The target is a toxin from Sphingomonadaceae, possibly one domain of it: MSGYRLSKAAADDLARIAEYTVETFGPAQALAYRDSLISTFEFLAENPRAARLRNELTPPVRMHPHKPHLIIYSVEDDAILIVRIRHGREDWISEASDE

The starting binder is a nanobody: QVQLVESGGGLVQAGGSLRLSCAASRRSIILFPVAWFRQAPGKEREFVAKISSDGSSTTYGDSVKGRFTISRDNAEYLVYLQMDSLKPEDTAVYYCAASPLLGVTTSSDGYVYWGQGTQVTVSS

Backbone model:
């Protein structure tokens, strides 16, 4: 039983990552990477404060790196919500500066 | 964006068989669990069957167990629902659905991508 949920945007991000990894590295490596991402989601669900809260962002979120991706999540009651899965910190910085 | 398209629906006599297909627009479908749901007029959407991404685990709704078989061909990016011993109460629009999550569920709320549906009509 997992204590995490994905937003629609995060589910779309995960689907995009799956497409890229299958096309680029083939199905075996794509499955391995997907499983590693899900293990990290489970780790964050069990340790929701593993990453610091970024109060300078609107809304405030937490960020945890995973290989070339950045997992963006929030803590909601007794679970976490995976908000986005972005490639590298540069994508996150560009989005944050839009404010 | 994964898009799903169902095919194979139609009119069949009770006791007959149909095979539904679900085709995905993206090869990434091989990483996703897939399910079939159905909805008859005036009824709630009902879970029919689900299959894990590698095809090793399947689950069926009680009303179809023993008559329907879900399978997938990851080389062709297809998921199938073989429907045997069809009954008039199987009449419904059938939808395939997919989720990027490993946690396979029987609730429609757990699925993110949906097809438009294909009509199955079983006459007596």
């Amino acid at each position: 039983m997992s204590g995490y949920r994905l937003s629609k945007a995060a589910a779309d991000d995960l689907a995009r990552i799956a497409e890229y990894t299958v096309e680029t590295f083939g199905p075996a490596q794509a499955l391995a990477y997907r499983d590693s991402l899900i293990s990290t989601f489970e780790f964050l669900a069990e340790n929701p404060r593993a990453a610091r809260l970024r109060n300078e962002l609107t809304p405030p979120v937490r960020m945890h790196p995973h290989k070339p991706h950045l997992i963006i999540y929030s803590v909601e009651d007794d679970a976490i919500l995976i908000v986005r899965i972005r490639h590298g910190r540069e994508d996150w910085i560009s989005e944050a500066s839009d404010e | 964006q994964v898009q799903l398209v169902e095919s194979g629906g139609g009119l069949v006599q009770a006791g007959g068989s149909l095979r539904l297909s679900c085709a995905a627009s993206r090869r990434s479908i091989i990483l996703f669990p897939v399910a079939w749901f159905r909805q008859a007029p005036g009824k709630e959407r009902e879970f029919v069957a689900k299959i894990s991404s590698d095809g090793s685990s399947t689950t069926y709704g009680d009303s179809v167990k023993g008559r329907f078989t879900i399978s997938r061909d990851n080389a062709e990016y297809l998921v199938y629902l073989q429907m045997d011993s069809l009954k008039p109460e199987d009449t419904a629009v059938y939808y395939c659905a997919a989720s990027p999550l490993l946690g396979v569920t029987t609730s429609s709320d757990g699925y993110v991508y949906w097809g438009q549906g294909t009509q199955v009509t079983v006459s007596s």

The site is a helical face of the toxin, from Lys8 to Ile38, with Tyr4 and Leu6 on a strand alongside. The nanobody's CDR1 loop lies over toxin Ala18, Glu19 and Val22, while CDR3 reaches toxin Leu6, Ala11, Leu14 and Ile38. Nanobody residues are numbered sequentially along the chain, and all substitutions are in the nanobody. Every structure here is computed, so read each effect on binding as a prediction, not a measurement.

## Mutant 1

Is the mutant with Arg27→Lys and Ser28→Tyr predicted to be a stronger binder? No, weaker, and its pose is uncertain. In CDR1, Arg27 forms a salt bridge with toxin Glu23, and Ser28 sits against toxin Ala18 and Glu19. Lysine keeps the charge, but tyrosine may be too bulky so near the helix.

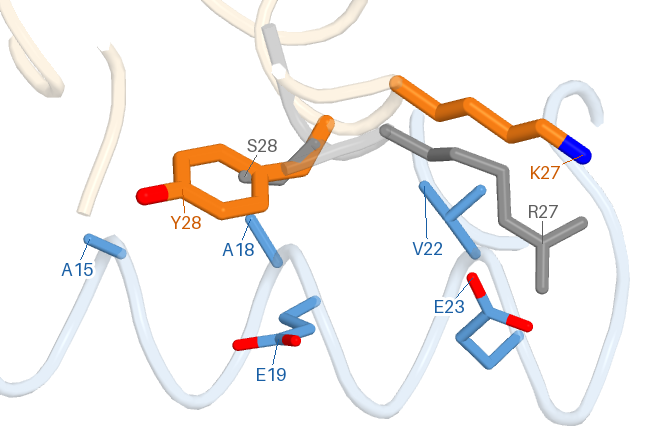
Arg27→Lys and Ser28→Tyr near toxin Ala18, Glu19 and Glu23, with old side chains gray, new ones orange and target residues blue. The close-ups each come from a single predicted structure, whose polar contacts are dashed; the text goes by what most predictions agree on, which may be fewer bonds.

## Mutant 2

If Leu31→Ser, Ser53→Gly and Leu101→Ile were made, would predicted binding suffer? Yes, badly, and no reliable pose emerges. The nanobody's Leu31 nestles among toxin Ala18, Val22, Ala30 and Leu31, a nonpolar patch that serine would struggle to fill. Glycine also removes the CDR2 hydroxyl that bonds to toxin Arg34, and isoleucine reshapes the side chain meeting toxin Leu6.

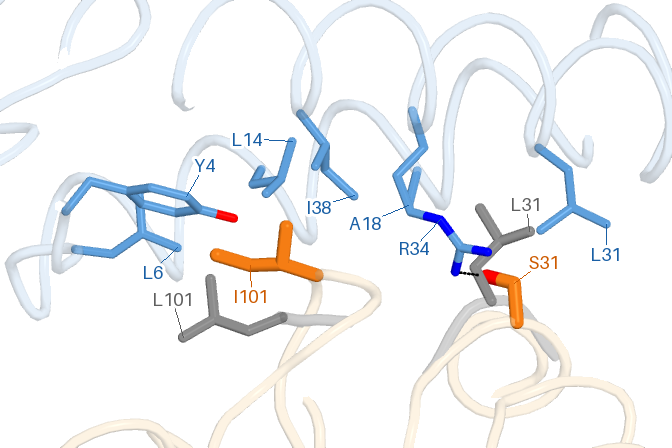
Leu31→Ser and Leu101→Ile with toxin Leu6, Ala18, Leu31 and Arg34.

## Mutant 3

Which way do Ser28→Tyr and Tyr113→Met shift predicted affinity? Downward, with the placement in doubt. Tyr113, in CDR3, hydrogen-bonds to toxin Asp12 and the backbone of Ala11, and rests on Ala15. Methionine has neither its ring nor its hydroxyl, though crowding at position 28 could also be responsible.

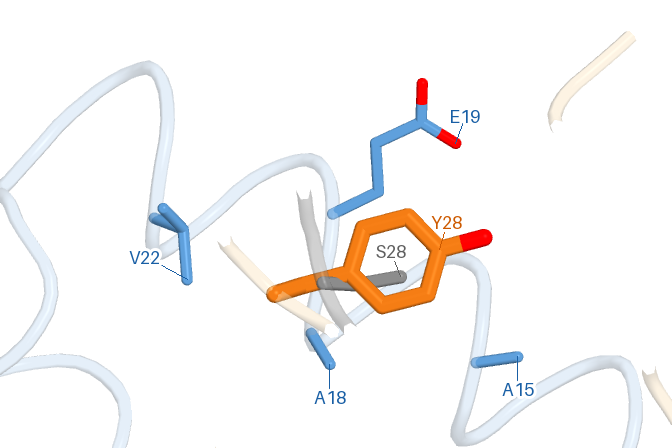
Ser28→Tyr beside toxin Ala18, Glu19 and Val22.

## Mutant 4

If we introduced Leu101→Val and Leu102→Pro, should we expect the binder to improve? Yes, improvement is expected. Val101 keeps the contact with toxin Leu6 and adds Ile38, while Pro102 lies against toxin Arg34 and Ile38 as leucine did. These compact residues may fit more closely, and proline may stiffen CDR3. Although Ser53 loses its hydrogen bond to toxin Arg34, this becomes the best design so far, and both substitutions carry forward.

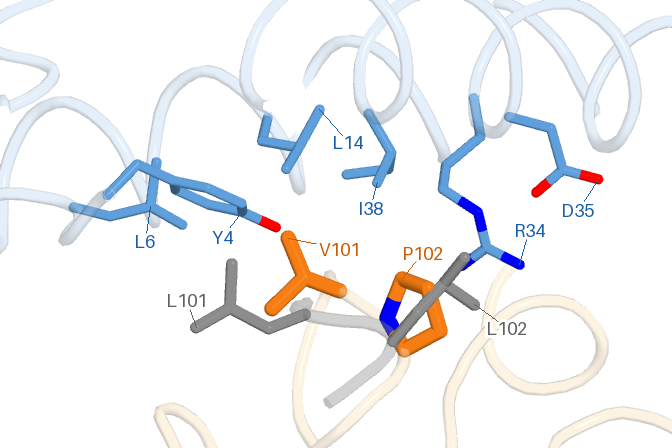
Leu101→Val and Leu102→Pro with toxin Leu6, Arg34 and Ile38.

## Mutant 5

Are Arg27→Asn and Leu31→Ile predicted to be harmful or helpful to the complex? Neither; they are roughly neutral. Asn27 gives up the salt bridge and only grazes toxin Val22. Ile31 stays in the nonpolar patch, trading toxin Ala30 for Pro27, and Tyr113 gains a hydrogen bond to toxin Glu19. The salt bridge therefore seems dispensable, at least in this combination. Neither substitution is kept.

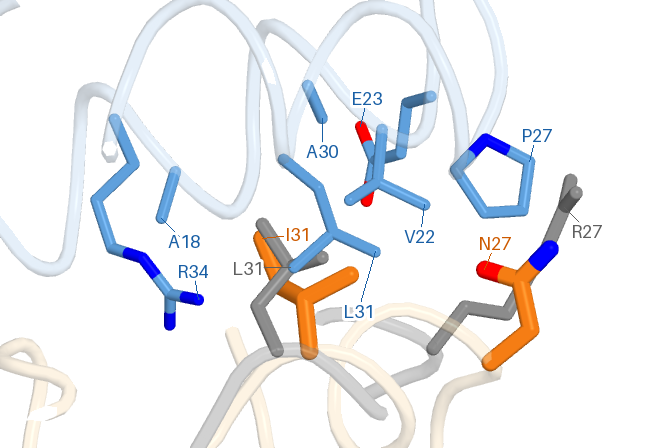
Arg27→Asn and Leu31→Ile with toxin Val22, Glu23, Pro27 and Ala30.

## Mutant 6

Do Arg27→Leu and Val101→Phe make the binder stick better in the model? No, predicted binding is far worse, with no dependable pose. Since the salt bridge could be spared earlier, suspicion falls on phenylalanine, whose ring may not fit where Val101 meets toxin Leu6 and Ile38.

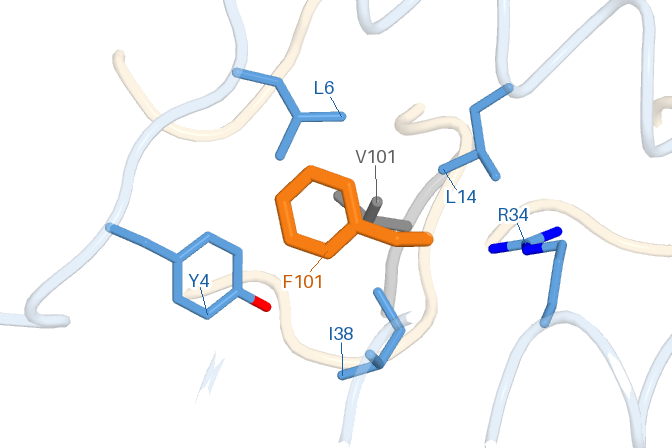
Val101→Phe near toxin Tyr4, Leu6 and Ile38.

## Mutant 7

Is the mutant with Ser28→Asn and Phe32→Pro a stronger binder by prediction? No, it is much weaker and cannot be placed with confidence. Phe32 covers toxin Ala15 and Ala18, whose small side chains leave room for a ring. Proline removes that cover and may distort CDR1, while asparagine adds bulk beside toxin Glu19.

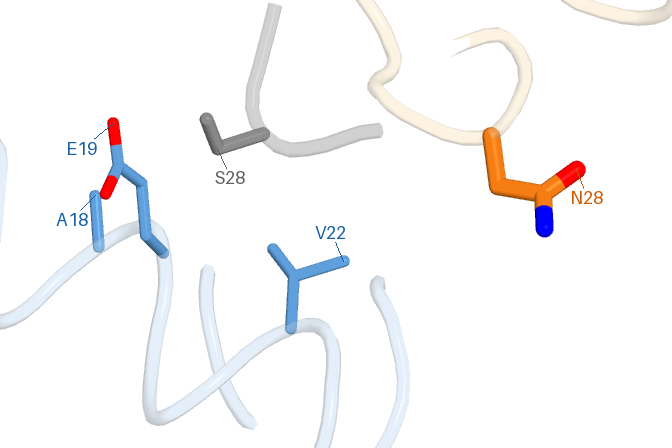
Ser28→Asn, laid onto the earlier design's pose, near toxin Ala18, Glu19 and Val22.

## Mutant 8

Would Pro100→Gly and Pro102→Leu hurt predicted binding? Yes, severely, leaving the pose unresolved. Pro100 fits against toxin Ala11, Leu14 and Ala15, and glycine has no side chain to offer them. Leu102 worked in the starting design, so the likelier cause is glycine, or a CDR3 loosened by losing both prolines.

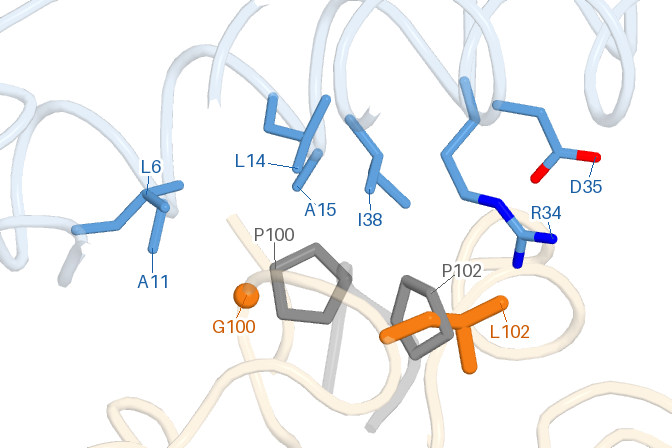
Pro100→Gly and Pro102→Leu with toxin Ala11, Leu14, Arg34 and Ile38.

## Mutant 9

In which direction do Pro100→Trp and Tyr113→Ala move affinity? It likely drops. Trp100 touches toxin Ala11 and Ala15 but misses Leu14, and Ala113 loses tyrosine's hold on toxin Ala15. Phe32 also leaves toxin Ala15, and Pro102 leaves toxin Arg34, suggesting that the large ring disturbs the packing around it.

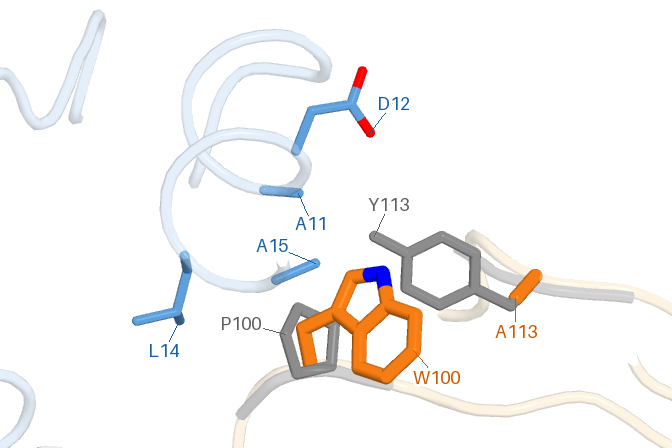
Pro100→Trp and Tyr113→Ala with toxin Ala11, Leu14 and Ala15.

## Mutant 10

Should we expect improvement from Ser28→Trp and Ile30→Thr? No, expect a steep decline. Trp28 adds toxin Ala15 and Val22 to serine's contacts, but the smaller, more polar Thr30 loses isoleucine's contact with toxin Pro27. That loss, or strain from accommodating tryptophan, may outweigh the extra surface covered.

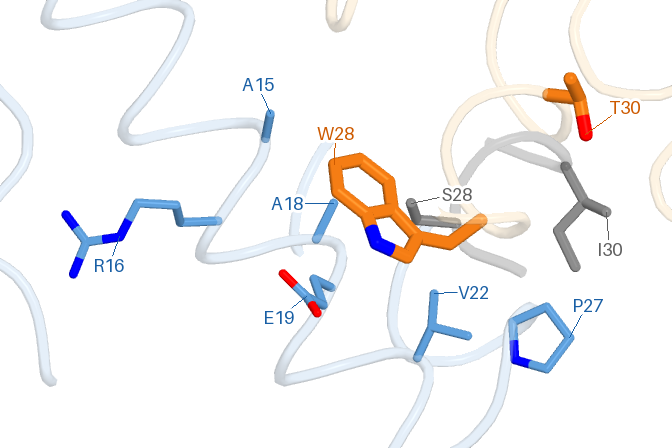
Ser28→Trp and Ile30→Thr with toxin Ala15, Glu19, Val22 and Pro27.

## Mutant 11

Are Phe32→Leu and Pro102→Gly likely to harm or help the complex? They are predicted to be very harmful, and the pose is uncertain. Leucine lacks the flat ring that covers toxin Ala15 and Ala18, and glycine removes the side chain facing toxin Arg34 and Ile38. Both loops probably lose nonpolar packing.

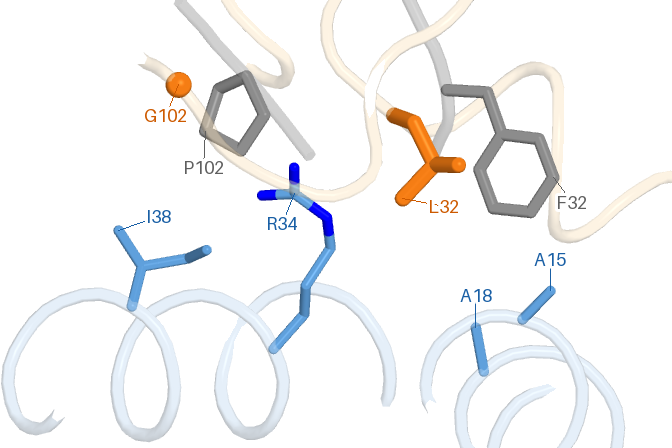
Phe32→Leu and Pro102→Gly with toxin Ala15, Ala18, Arg34 and Ile38.

## Mutant 12

Does the modeled binder hold on better with Ser28→Leu and Ile30→Gly? No, predicted binding is far worse, without a trustworthy pose. Leucine may crowd toxin Ala18 and Glu19, while glycine leaves nothing to rest on toxin Pro27.

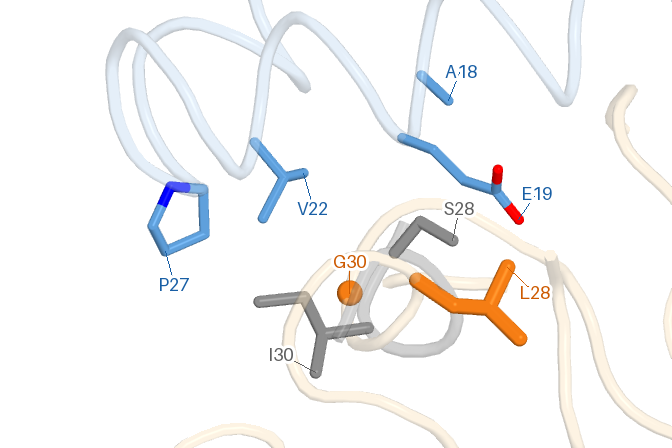
Ser28→Leu and Ile30→Gly with toxin Ala18, Glu19 and Pro27.

## Mutant 13

Do Leu31→Ile, Pro100→Phe and Tyr113→His give a stronger predicted binder? No, a weaker one. Ile31 keeps all of leucine's contacts, which points toward CDR3. There Phe100 retains toxin Leu14 but trades Ala11 and Ala15 for Ala18 and Arg34, and His113 only brushes the helix. Val101 loses toxin Ile38 and Pro102 loses toxin Arg34, as though the ring displaces the loop.

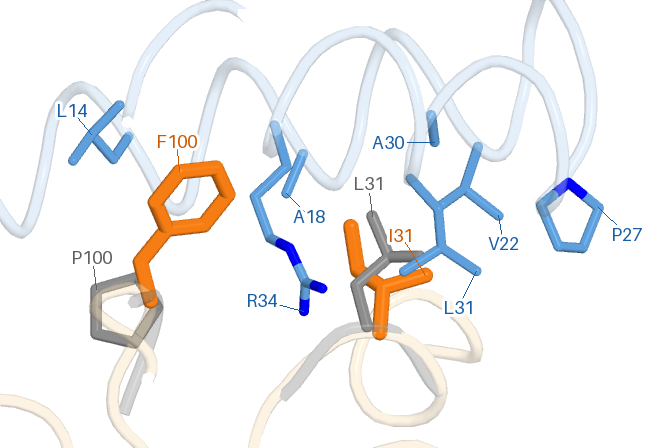
Leu31→Ile and Pro100→Phe with toxin Leu14, Ala18, Val22 and Arg34.

## Mutant 14

If Ser28→Thr, Pro100→Asp and Val101→Ile were made, would modeled binding suffer? Yes, greatly, and no convincing pose is found. Aspartate would put a charge against nonpolar toxin Ala11, Leu14 and Ala15, a plausible cause. The other substitutions each add just one carbon, but cannot be ruled out.

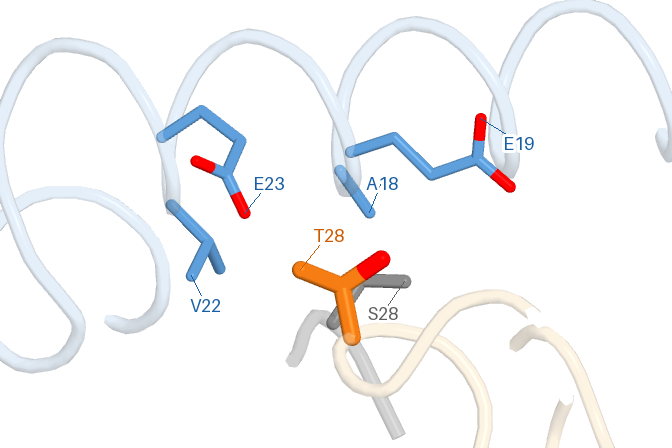
Ser28→Thr, laid onto the earlier design's pose, near toxin Ala18 and Glu19.

## Mutant 15

Which way do Arg26→Gln and Val112→Asp shift affinity? Upward; it likely rises. Both old residues merely skim the toxin, whereas Gln26 settles against toxin Glu19 and Asp112 against toxin Ala11. Tyr113 also regains its hydrogen bond to the backbone of toxin Ala11. The edges of the interface may be better seated, though neither substitution can be credited alone. Both carry forward in the new best design so far.

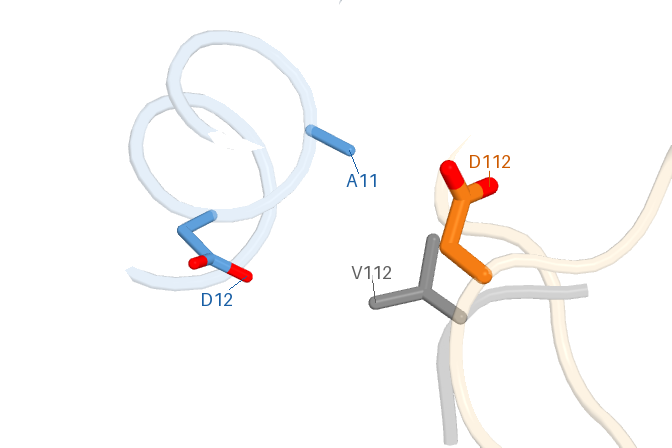
Val112→Asp beside toxin Ala11 and Asp12.

## Mutant 16

If we introduced Pro33→Thr, Thr105→Ser and Asp109→Glu, should we expect a better binder? Yes, improvement is expected. None of these positions, one in CDR1 and two in CDR3, touches the toxin steadily before or after, so contacts do not explain the gain. An effect on loop shape is possible. All three join the best design so far.

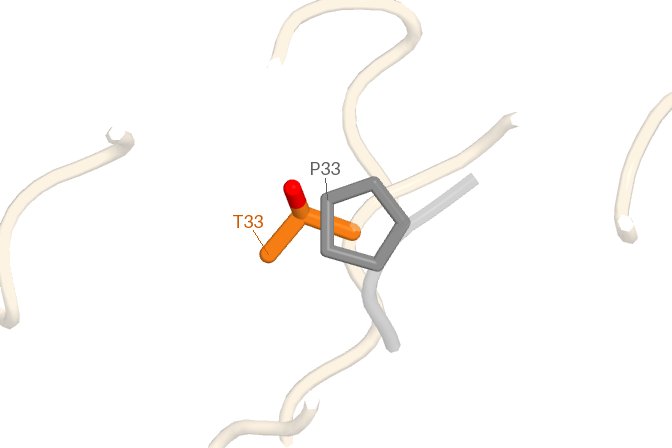
Pro33→Thr, with no target residue close enough to be drawn.

## Mutant 17

Are Ser28→Asp, Phe32→Lys and Asp112→Ser predicted to harm or help? They are strongly harmful in the model, which leaves the pose doubtful. Ser28 now hydrogen-bonds to toxin Glu19 through both backbone and side chain, and aspartate would probably repel that acid. Lysine replaces the ring on toxin Ala15 with a charged chain, and serine shortens the residue meeting toxin Ala11.

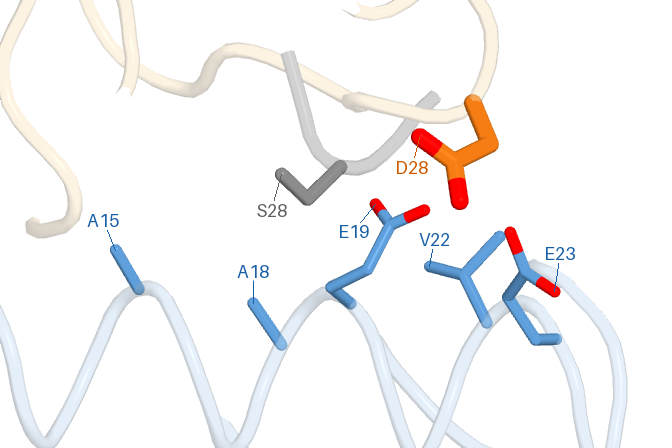
Ser28→Asp, laid onto the earlier design's pose, near toxin Ala18, Glu19 and Glu23.

## Mutant 18

Are Ser28→Phe, Leu31→Thr and Tyr113→Leu expected to make the binder stick better? No, predicted binding is much worse. Phe28 shifts to toxin Ala15 and keeps only the backbone bond to Glu19. Thr31 loses toxin Val22, and Leu113 forfeits tyrosine's hydrogen bonds. Val101 swaps toxin Ile38 for Tyr4, and fresh contacts from Arg27 and Pro100 apparently fail to compensate.

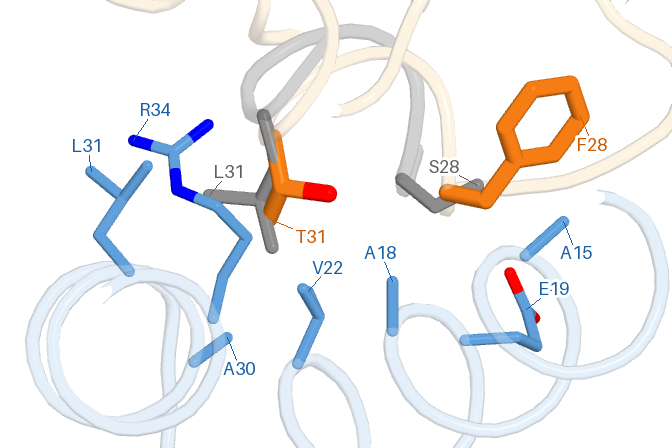
Ser28→Phe and Leu31→Thr with toxin Ala15, Glu19, Val22 and Ala30.

## Mutant 19

Is the mutant with Phe32→Trp, Pro102→Val and Tyr113→His predicted to bind more strongly? No, far more weakly, and its placement is unreliable. Tryptophan may be too large over toxin Ala15, and valine lacks proline's rigidity beside toxin Arg34 and Ile38. Histidine may be too short for tyrosine's bonds to toxin Ala11 and Asp12.

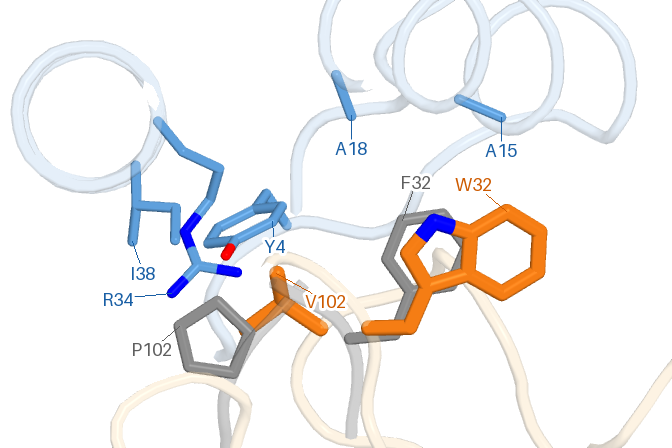
Phe32→Trp and Pro102→Val with toxin Ala15, Ala18, Arg34 and Ile38.

## The overall best design

Mutant 16 is the best overall, with a confidently modeled interface and far better predicted binding than the start. It carries Arg26→Gln, Pro33→Thr, Leu101→Val, Leu102→Pro, Thr105→Ser, Asp109→Glu and Val112→Asp.

Its sequence is: QVQLVESGGGLVQAGGSLRLSCAASQRSIILFTVAWFRQAPGKEREFVAKISSDGSSTTYGDSVKGRFTISRDNAEYLVYLQMDSLKPEDTAVYYCAASPVPGVSTSSEGYDYWGQGTQVTVSS

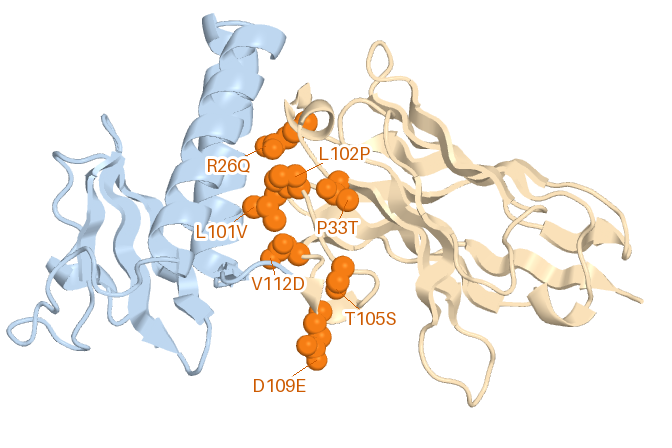
The whole final complex, with the target pale blue, the binder pale orange and side chains that differ from the start as orange spheres.

## What this target wants

Every mutant combines substitutions, so preferences at single positions are inferences. In CDR1, the predictions favor a small serine at 28 bonding to toxin Glu19, isoleucine at 30 against toxin Pro27, and phenylalanine at 32 over toxin Ala15. Position 31 suits leucine or isoleucine, filling the patch around toxin Ala18, Val22 and Leu31. The salt bridge from Arg27 appears optional.

In CDR3, they favor a compact, nonpolar Pro100, Val101 and Pro102 across toxin Leu6, Ala11, Leu14, Arg34 and Ile38, with Tyr113 bonding to toxin Ala11 and Asp12. Polar Gln26 and Asp112 are favored together at the edges, as are Thr33, Ser105 and Glu109 away from the contact surface.

The predictions argue against anything larger than serine at 28, aromatic rings at 100 or 101, glycine or polar residues at the nonpolar contacts, and replacing Phe32 or Tyr113.